Q: The target is a DUF309 domain-containing protein from Paenisporosarcina. Its site is a mostly helical surface of aromatic and charged residues, and the binder is an 87-residue minibinder.

Target sequence: MHPLFHPLFVQFVIYFNEHEDFFECHEVLEEYWKEIAPKDKTHPLTAWILLSTGMYHWRRGNFNGAKRSLAKSYDRFHLNGTSAFYEGINFSRLIVNLEQSLESIENNTSFQPFKIQVDSSELSSAILQQPALEALTGDQLIHKHMLRDRSEILNAREEKRRNRH

Starting binder: LIKLLAKIQARLAEMQEIDDDDLGEEIDYLEMYILDFADRYKVIKAATTPEDKEGQAVLKALEKEFKTLYARFQKIVKEYEAVKAAQ

Structure prediction before any mutation:
């Protein structure tokens, strides 16, 4: 299977383009990276991971973190040249968008999202076939995390009870 | 929250052995988790009633652990920035 058709990469594109859920972008990409290239900090997937991290920080107004992460993402995309992990997207436009984002961050401009332009019909089809992901905004993201964390609290209460005398 | 704290702890432990060239990247990743924990903790704390004494006790223990990890993170960041400023 071509790397871009892996479910985790398809989920990343949806989270990035449609949900602007950059935390989940980082999580699905890191899961994929750990599966196929653990500890390889120069792998092309790390460029996408750094992009996600930078956009997360920029959206929160952490301009220093955004600048560091996006600058490393930019360098990492160039480090690997052409890669199967960049095929099917418009790489030239991605680079222009990164350069514009870095310039905006240097000027302390508030968050301005961009989309990854998908050129591959196969990737576009995989995106359309992907089961619906939760579409989250700020309040909806907090609500989603609240539901998962309530289960964690209940599990911690049970574990604490078992650890008593 | 508990899984997120465990991930923060693991990454902090790894950062003590990381070369300066890689440390900035790991700081940016870890800061994302730290900020996300803080957001999720605030929501869950607000949604946990005072009458839920076990829930309140778990939240208090999580907050204590998080404050310890956050202090360690801040120390690492200050040392990293001091080294970079000297270069």
């Amino acid at each position: 299977m071509h790397p871009l058709f892996h479910p985790l990469f398809v989920q990343f594109v949806i989270y990035f383009n449609e949900h602007e859920d950059f935390f989940e972008c980082h999580e699905v990409l890191e899961e994929y990276w750990k599966e196929i290239a653990p500890k390889d900090k120069t792998h092309p997937l790390t460029a996408w991971i750094l992009l996600s991290t930078g956009m997360y920080h920029w959206r929160r107004g952490n301009f220093n973190g955004a600048k560091r992460s996006l600058a490393k993402s930019y360098d990492r995309f160039h480090l690997n040249g052409t890669s199967a992990f960049y095929e099917g997207i418009n790489f030239s436009r991605l680079i222009v968008n990164l350069e514009q984002s870095l310039e905006s961050i240097e000027n302390n401009t508030s968050f301005q999202p961009f989309k990854i332009q998908v050129d591959s019909s196969e990737l576009s089809s995989a995106i359309l076939q992907q089961p619906a992901l939760e579409a989250l905004t700020g309040d909806q993201l907090i609500h989603k995390h609240m539901l998962r964390d309530r289960s964690e609290i209940l599990n911690a209460r049970e574990e604490k009870r078992r650890n008593r005398h | 929250l508990i899984k997120l704290l465990a991930k923060i702890q693991a990454r902090l432990a790894e950062m003590q052995e990381i070369d300066d060239d890689d440390l900035g990247e790991e700081i940016d990743y870890l800061e994302m988790y730290i900020l996300d924990f803080a957001d999720r903790y605030k929501v869950i704390k607000a949604a946990t009633t005072p009458e839920d004494k076990e829930g309140q006790a778990v939240l208090k223990a999580l907050e204590k652990e998080f404050k310890t990890l956050y202090a360690r993170f801040q120390k690492i960041v200050k040392e990293y920035e001091a080294v970079k400023a000297a270069q």

How are the variants judged?

A: Every structure is a computed model of the complex, and every outcome is a prediction, not a measurement. Each variant is made from the best design so far, the incumbent, and compared with it.

Q: What comes of changing the binder's E to H at position 25 and V to I at position 58?

A: E25, in helix 2, rests against target K72 and forms a salt bridge with R76, while V58, in helix 3, touches target R157. Computed binding goes down, so the start remains the incumbent. The variant cannot be placed reliably on the target. Losing the acid may matter, but neither change is tested alone.

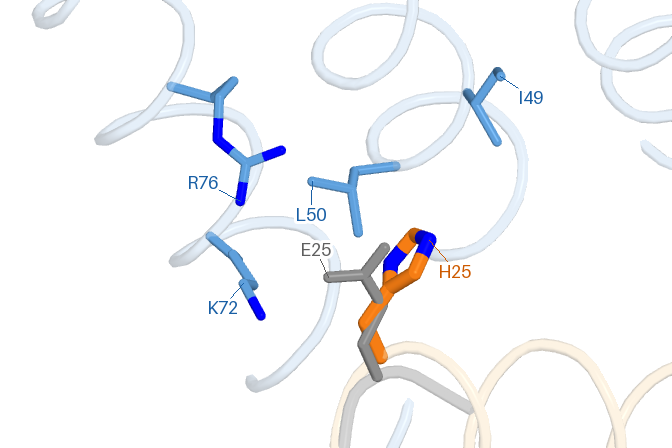
E to H at binder position 25, with the old side chain gray, the new one orange, and target residues including K72 and R76 blue. Each close-up shows one of several predicted models, with close polar atoms joined by dashes; the description keeps to bonds found in a majority of the models.

Q: And Y to T at position 29 with Y to R at position 33?

A: Both sit in helix 2. Y29 lies against target I49, L50 and T53; Y33 contacts target F23, H26 and E27 and hydrogen-bonds to E27 and E30. Computed binding holds about level, and the incumbent stays. T29 only grazes target H26, and R33 forms salt bridges with target E27 and E30. The binder shifts, gaining a hydrogen bond from its D36 to target H145 and losing contacts at its L1, I2 and K7. New charge pairing may offset lost aromatic packing.

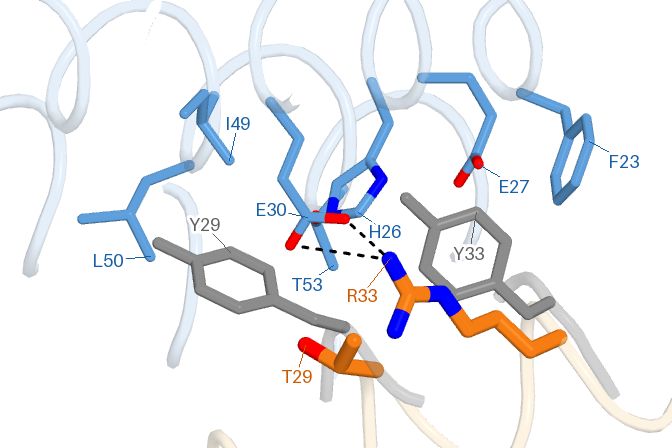
Y to T at position 29 and Y to R at position 33, with target F23, H26, E27, E30 and T53.

Q: What about D to E at position 28 and R to K at position 40?

A: In helix 2, D28 has a salt bridge with target R68 and a backbone hydrogen bond with H57. R40 pairs with target D149 but sits near the like-charged R148. Predicted binding is much the same, so neither is kept. In a shifted pose, E28 retains those contacts and adds a hydrogen bond to target S69, while K40 finds no lasting partner. Keeping the charge probably makes the longer acid tolerable.

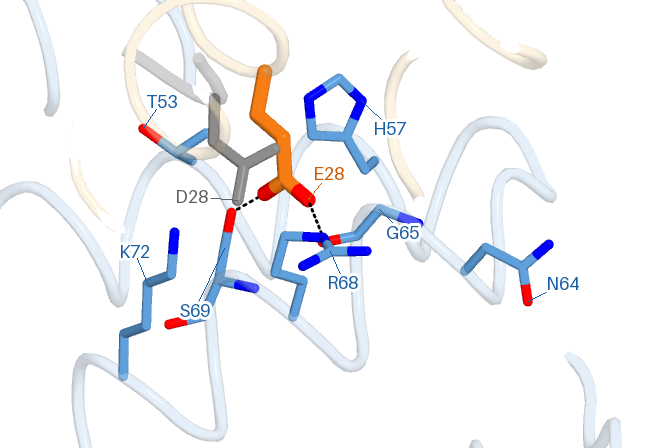
D to E at position 28, with target H57, R68 and S69.

Q: How does I to Y at position 44 fare?

A: I44, in helix 2, touches target D149 and I153. Computed binding hardly moves, and the incumbent stands. The tyrosine meets target M146 and R150 instead. The binder repositions, gaining backbone hydrogen bonds with target R68 and K72 while shedding contacts near its own N-terminus, apparently an even trade.

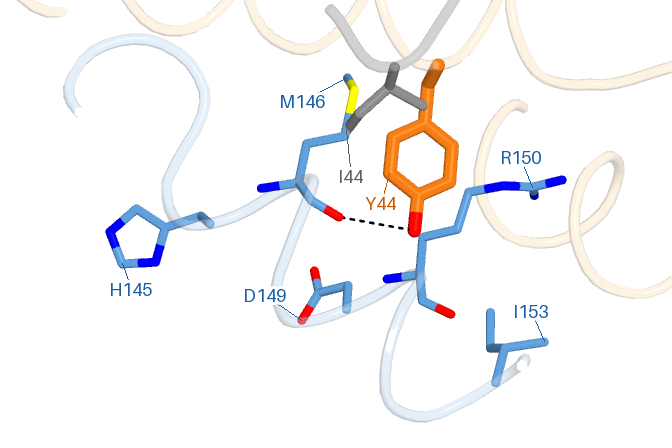
I to Y at position 44, with target M146, D149, R150 and I153.

Q: And K to I at position 7?

A: K7, in helix 1, forms a salt bridge with target E27. Predicted binding is essentially unchanged, so K7 stays. I7 makes no consistent contact, which suggests that this bridge contributes little.

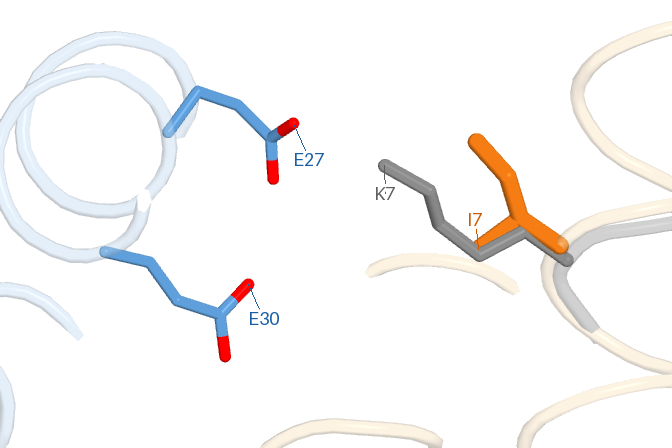
K to I at position 7, with target E27 and E30.

Q: What happens with M to F at position 32 and R to H at position 40?

A: M32, in helix 2, nestles among target F23, H26 and Y56, and R40 pairs with target D149. The combination is predicted to diminish binding and is dropped. No dependable pose emerges. A rigid ring may fit those aromatics less well than flexible methionine, though the histidine could also be responsible.

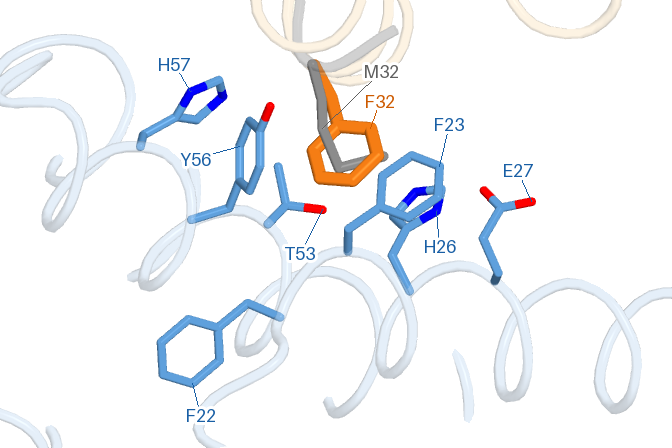
M to F at position 32, with target F23, H26 and Y56.

Q: What about R to K at position 11?

A: R11, in helix 1, pairs with target E30, close to the positive K34. Computed binding stays about where it was, as does the incumbent. K11 keeps the bridge, and binder K7 now reaches target E30 too, so either base seems to serve.

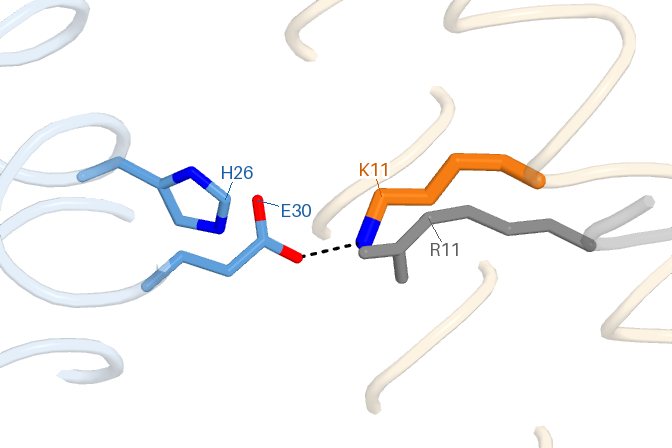
R to K at position 11, with target H26 and E30.

Q: And E to Y at position 31 with D to M at position 36?

A: In helix 2, E31 touches target H57, hydrogen-bonds to N62 and pairs with R68, while D36 rests on target F23. This variant is predicted to boost binding and becomes the incumbent. Y31 lies against target H57 and N62, and M36 still meets F23. The binder shifts, exchanging contacts at its L1, I2 and K7 for backbone hydrogen bonds with target R68 and K72. The ring may offer a broader packing surface, but this variant alone cannot assign credit.

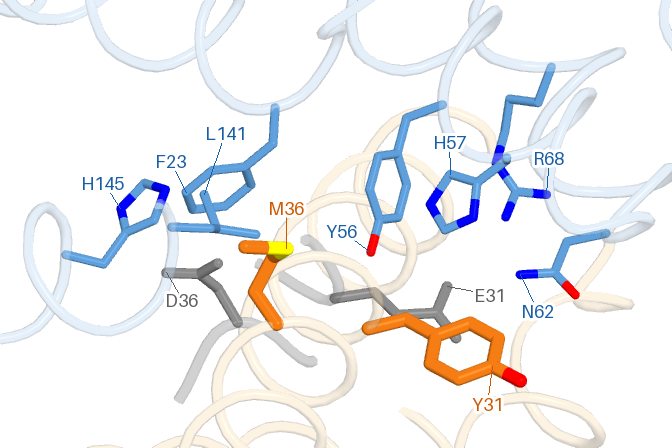
E to Y at position 31 and D to M at position 36, with target F23, H57, N62 and R68.

Q: What does D to H at position 28 do?

A: In this incumbent, D28 touches target G65, pairs with R68 and has hydrogen bonds with H57 and S69. Computed binding goes down sharply, so D28 stays. There is no trustworthy pose to inspect, but a bulkier, mostly neutral ring probably cannot sustain the polar network that both acids support.

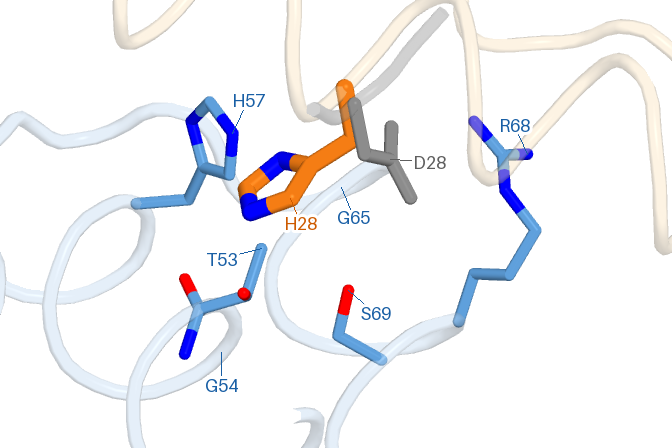
D to H at position 28, overlaid on the incumbent's pose, with target H57, G65, R68 and S69.

Q: And M to D at position 36?

A: M36 leans on target F23. Restoring aspartate is predicted to boost binding greatly, giving a new incumbent. D36 also touches F23, and a shift brings binder E25 against target K72, though these contacts hardly explain so large a gain. Y31 is now the only difference from the start, so it earns the credit for the earlier improvement, which came despite the methionine.

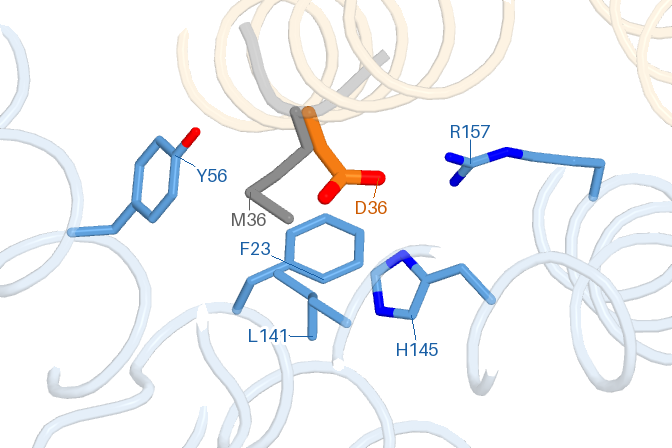
M to D at position 36, with target F23, Y56 and H145.

Q: How about D to L at position 36?

A: D36 sits against target F23. With leucine, computed binding goes down steeply, and the aspartate is retained. L36 still touches F23, but the binder moves, losing contacts from its Q16, I18 and Y33 to target G65, R68 and H26, respectively. Together with methionine, this suggests that a small polar residue suits the spot better than a hydrophobic one.

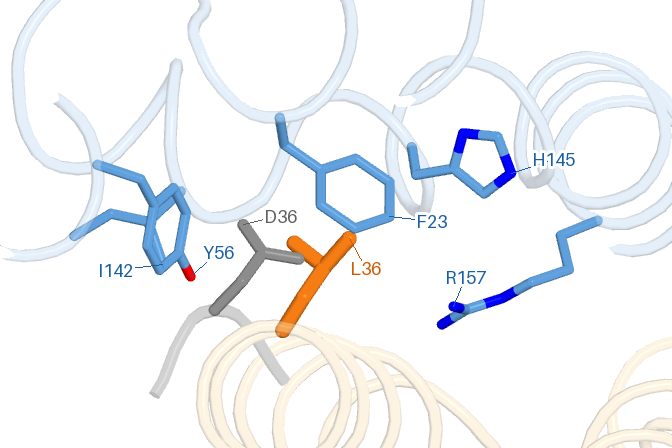
D to L at position 36, with target F23, I142 and H145.

Q: What of E to K at position 17 with Y to V at position 29?

A: E17, in helix 1, only brushes target N64, while Y29 now contacts target H26, I49 and T53. Computed binding goes up, and both changes enter the incumbent. K17 remains marginal, and V29 just skims target H26 and T53. As the pose shifts, binder E25 stops packing against target K72, and binder Y33 loses its hydrogen bond to target E30. The contacts do not explain the gain, and neither change can be singled out.

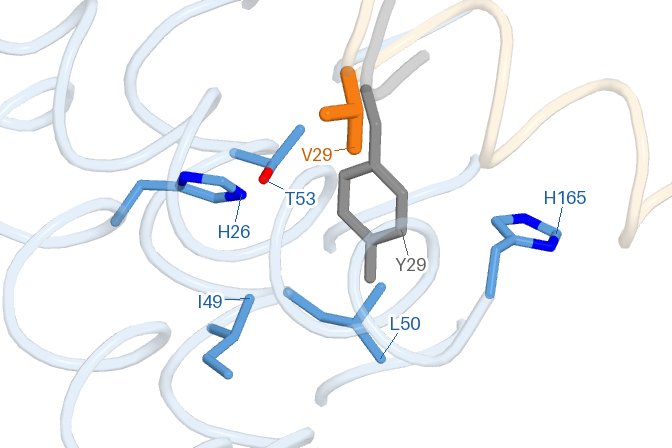
Y to V at position 29, with target H26, I49 and T53.

Q: And D to R at position 21 with L to F at position 35?

A: In helix 2, D21 has a backbone hydrogen bond with target K72, and L35 fits against target Y56 and R60. The pair is predicted to diminish binding severely and is discarded. R21 scarcely reaches target R68, F35 keeps target R60 but loses Y56, and binder D28 loses its bond to target S69. Added positive charge near a basic patch, an oversized ring, or both could be the cause.

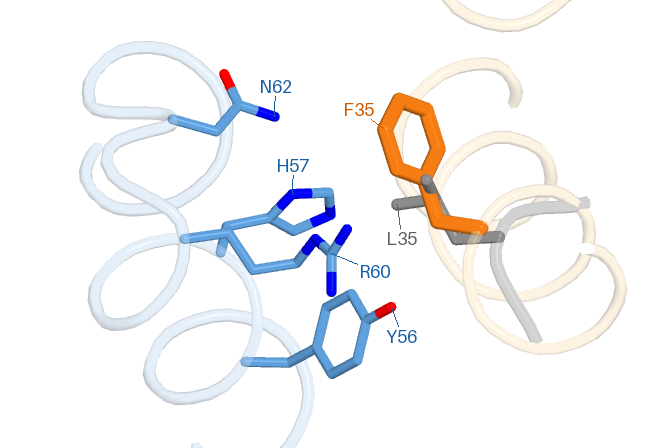
L to F at position 35, with target Y56 and R60.

Q: What about L to A at position 35?

A: L35 spans target Y56 and R60. Computed binding goes down, so leucine stays. Alanine makes only glancing contact with either, probably because it is too short to fill the space.

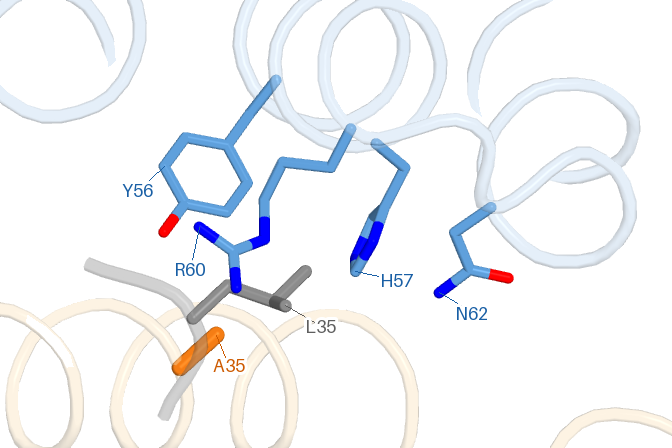
L to A at position 35, with target Y56 and R60.

Q: And Y to E at position 33 with D to I at position 36?

A: Y33 lies against target F23, H26 and E27, hydrogen-bonding to the last. In this incumbent, D36 touches target F23 and hydrogen-bonds to H145. The variant is predicted to diminish binding greatly, and the incumbent holds. E33 has no stable contact, I36 touches target F23 and E27 without the H145 bond, and a shift breaks the bridge from binder D39 to target R60. Target E27 and E30 may repel the new acid, and position 36 is again hydrophobic, but the effects cannot be separated.

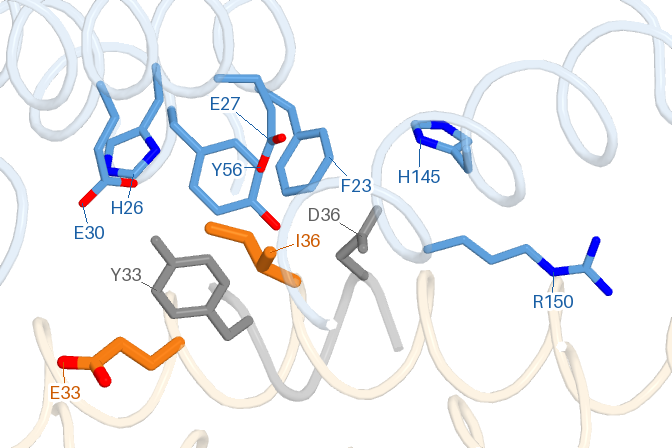
Y to E at position 33 and D to I at position 36, with target F23, E27, E30 and H145.

Q: Which design comes out best overall?

A: The one carrying E to K at position 17, Y to V at position 29 and E to Y at position 31. Its predicted binding is far better than the start's, and its interface is modelled with confidence.

Its sequence: LIKLLAKIQARLAEMQKIDDDDLGEEIDVLYMYILDFADRYKVIKAATTPEDKEGQAVLKALEKEFKTLYARFQKIVKEYEAVKAAQ

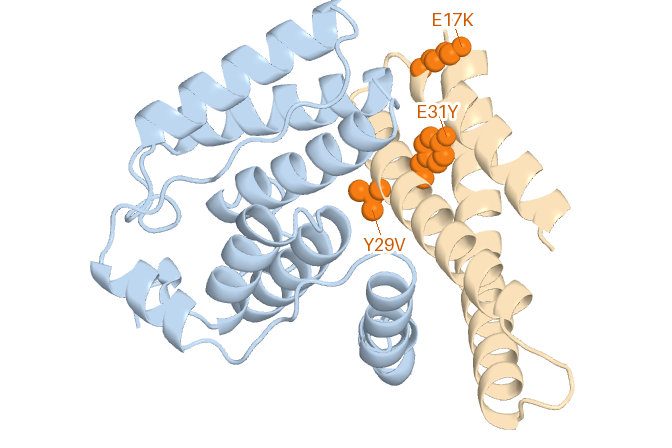
The whole final complex, with the target pale blue, the binder pale orange, and side chains that differ from the start as orange spheres.

Q: So what does this target want from a binder?

A: The predictions favor an interface carried by binder helix 2. They favor an acid at position 28 for target R68 and S69, tyrosine at 31 against target H57 and N62, a medium-sized leucine at 35 against target Y56 and R60, and aspartate at 36 beside target F23 and H145.

Evidence is less direct for binder E25 near target K72, and for binder M32 and Y33 against target F23 and H26, since these change only in pairs. Binder K17 and V29 are likewise favored only together, and binder D39, which pairs with target R60, is never varied. Single changes at binder positions 7, 11 and 44 make little difference.

The predictions argue against histidine at 28, alanine at 35 and hydrophobic side chains at 36. More tentatively, they disfavor phenylalanine at 32 or 35, an acid at 33 and a positive charge at 21.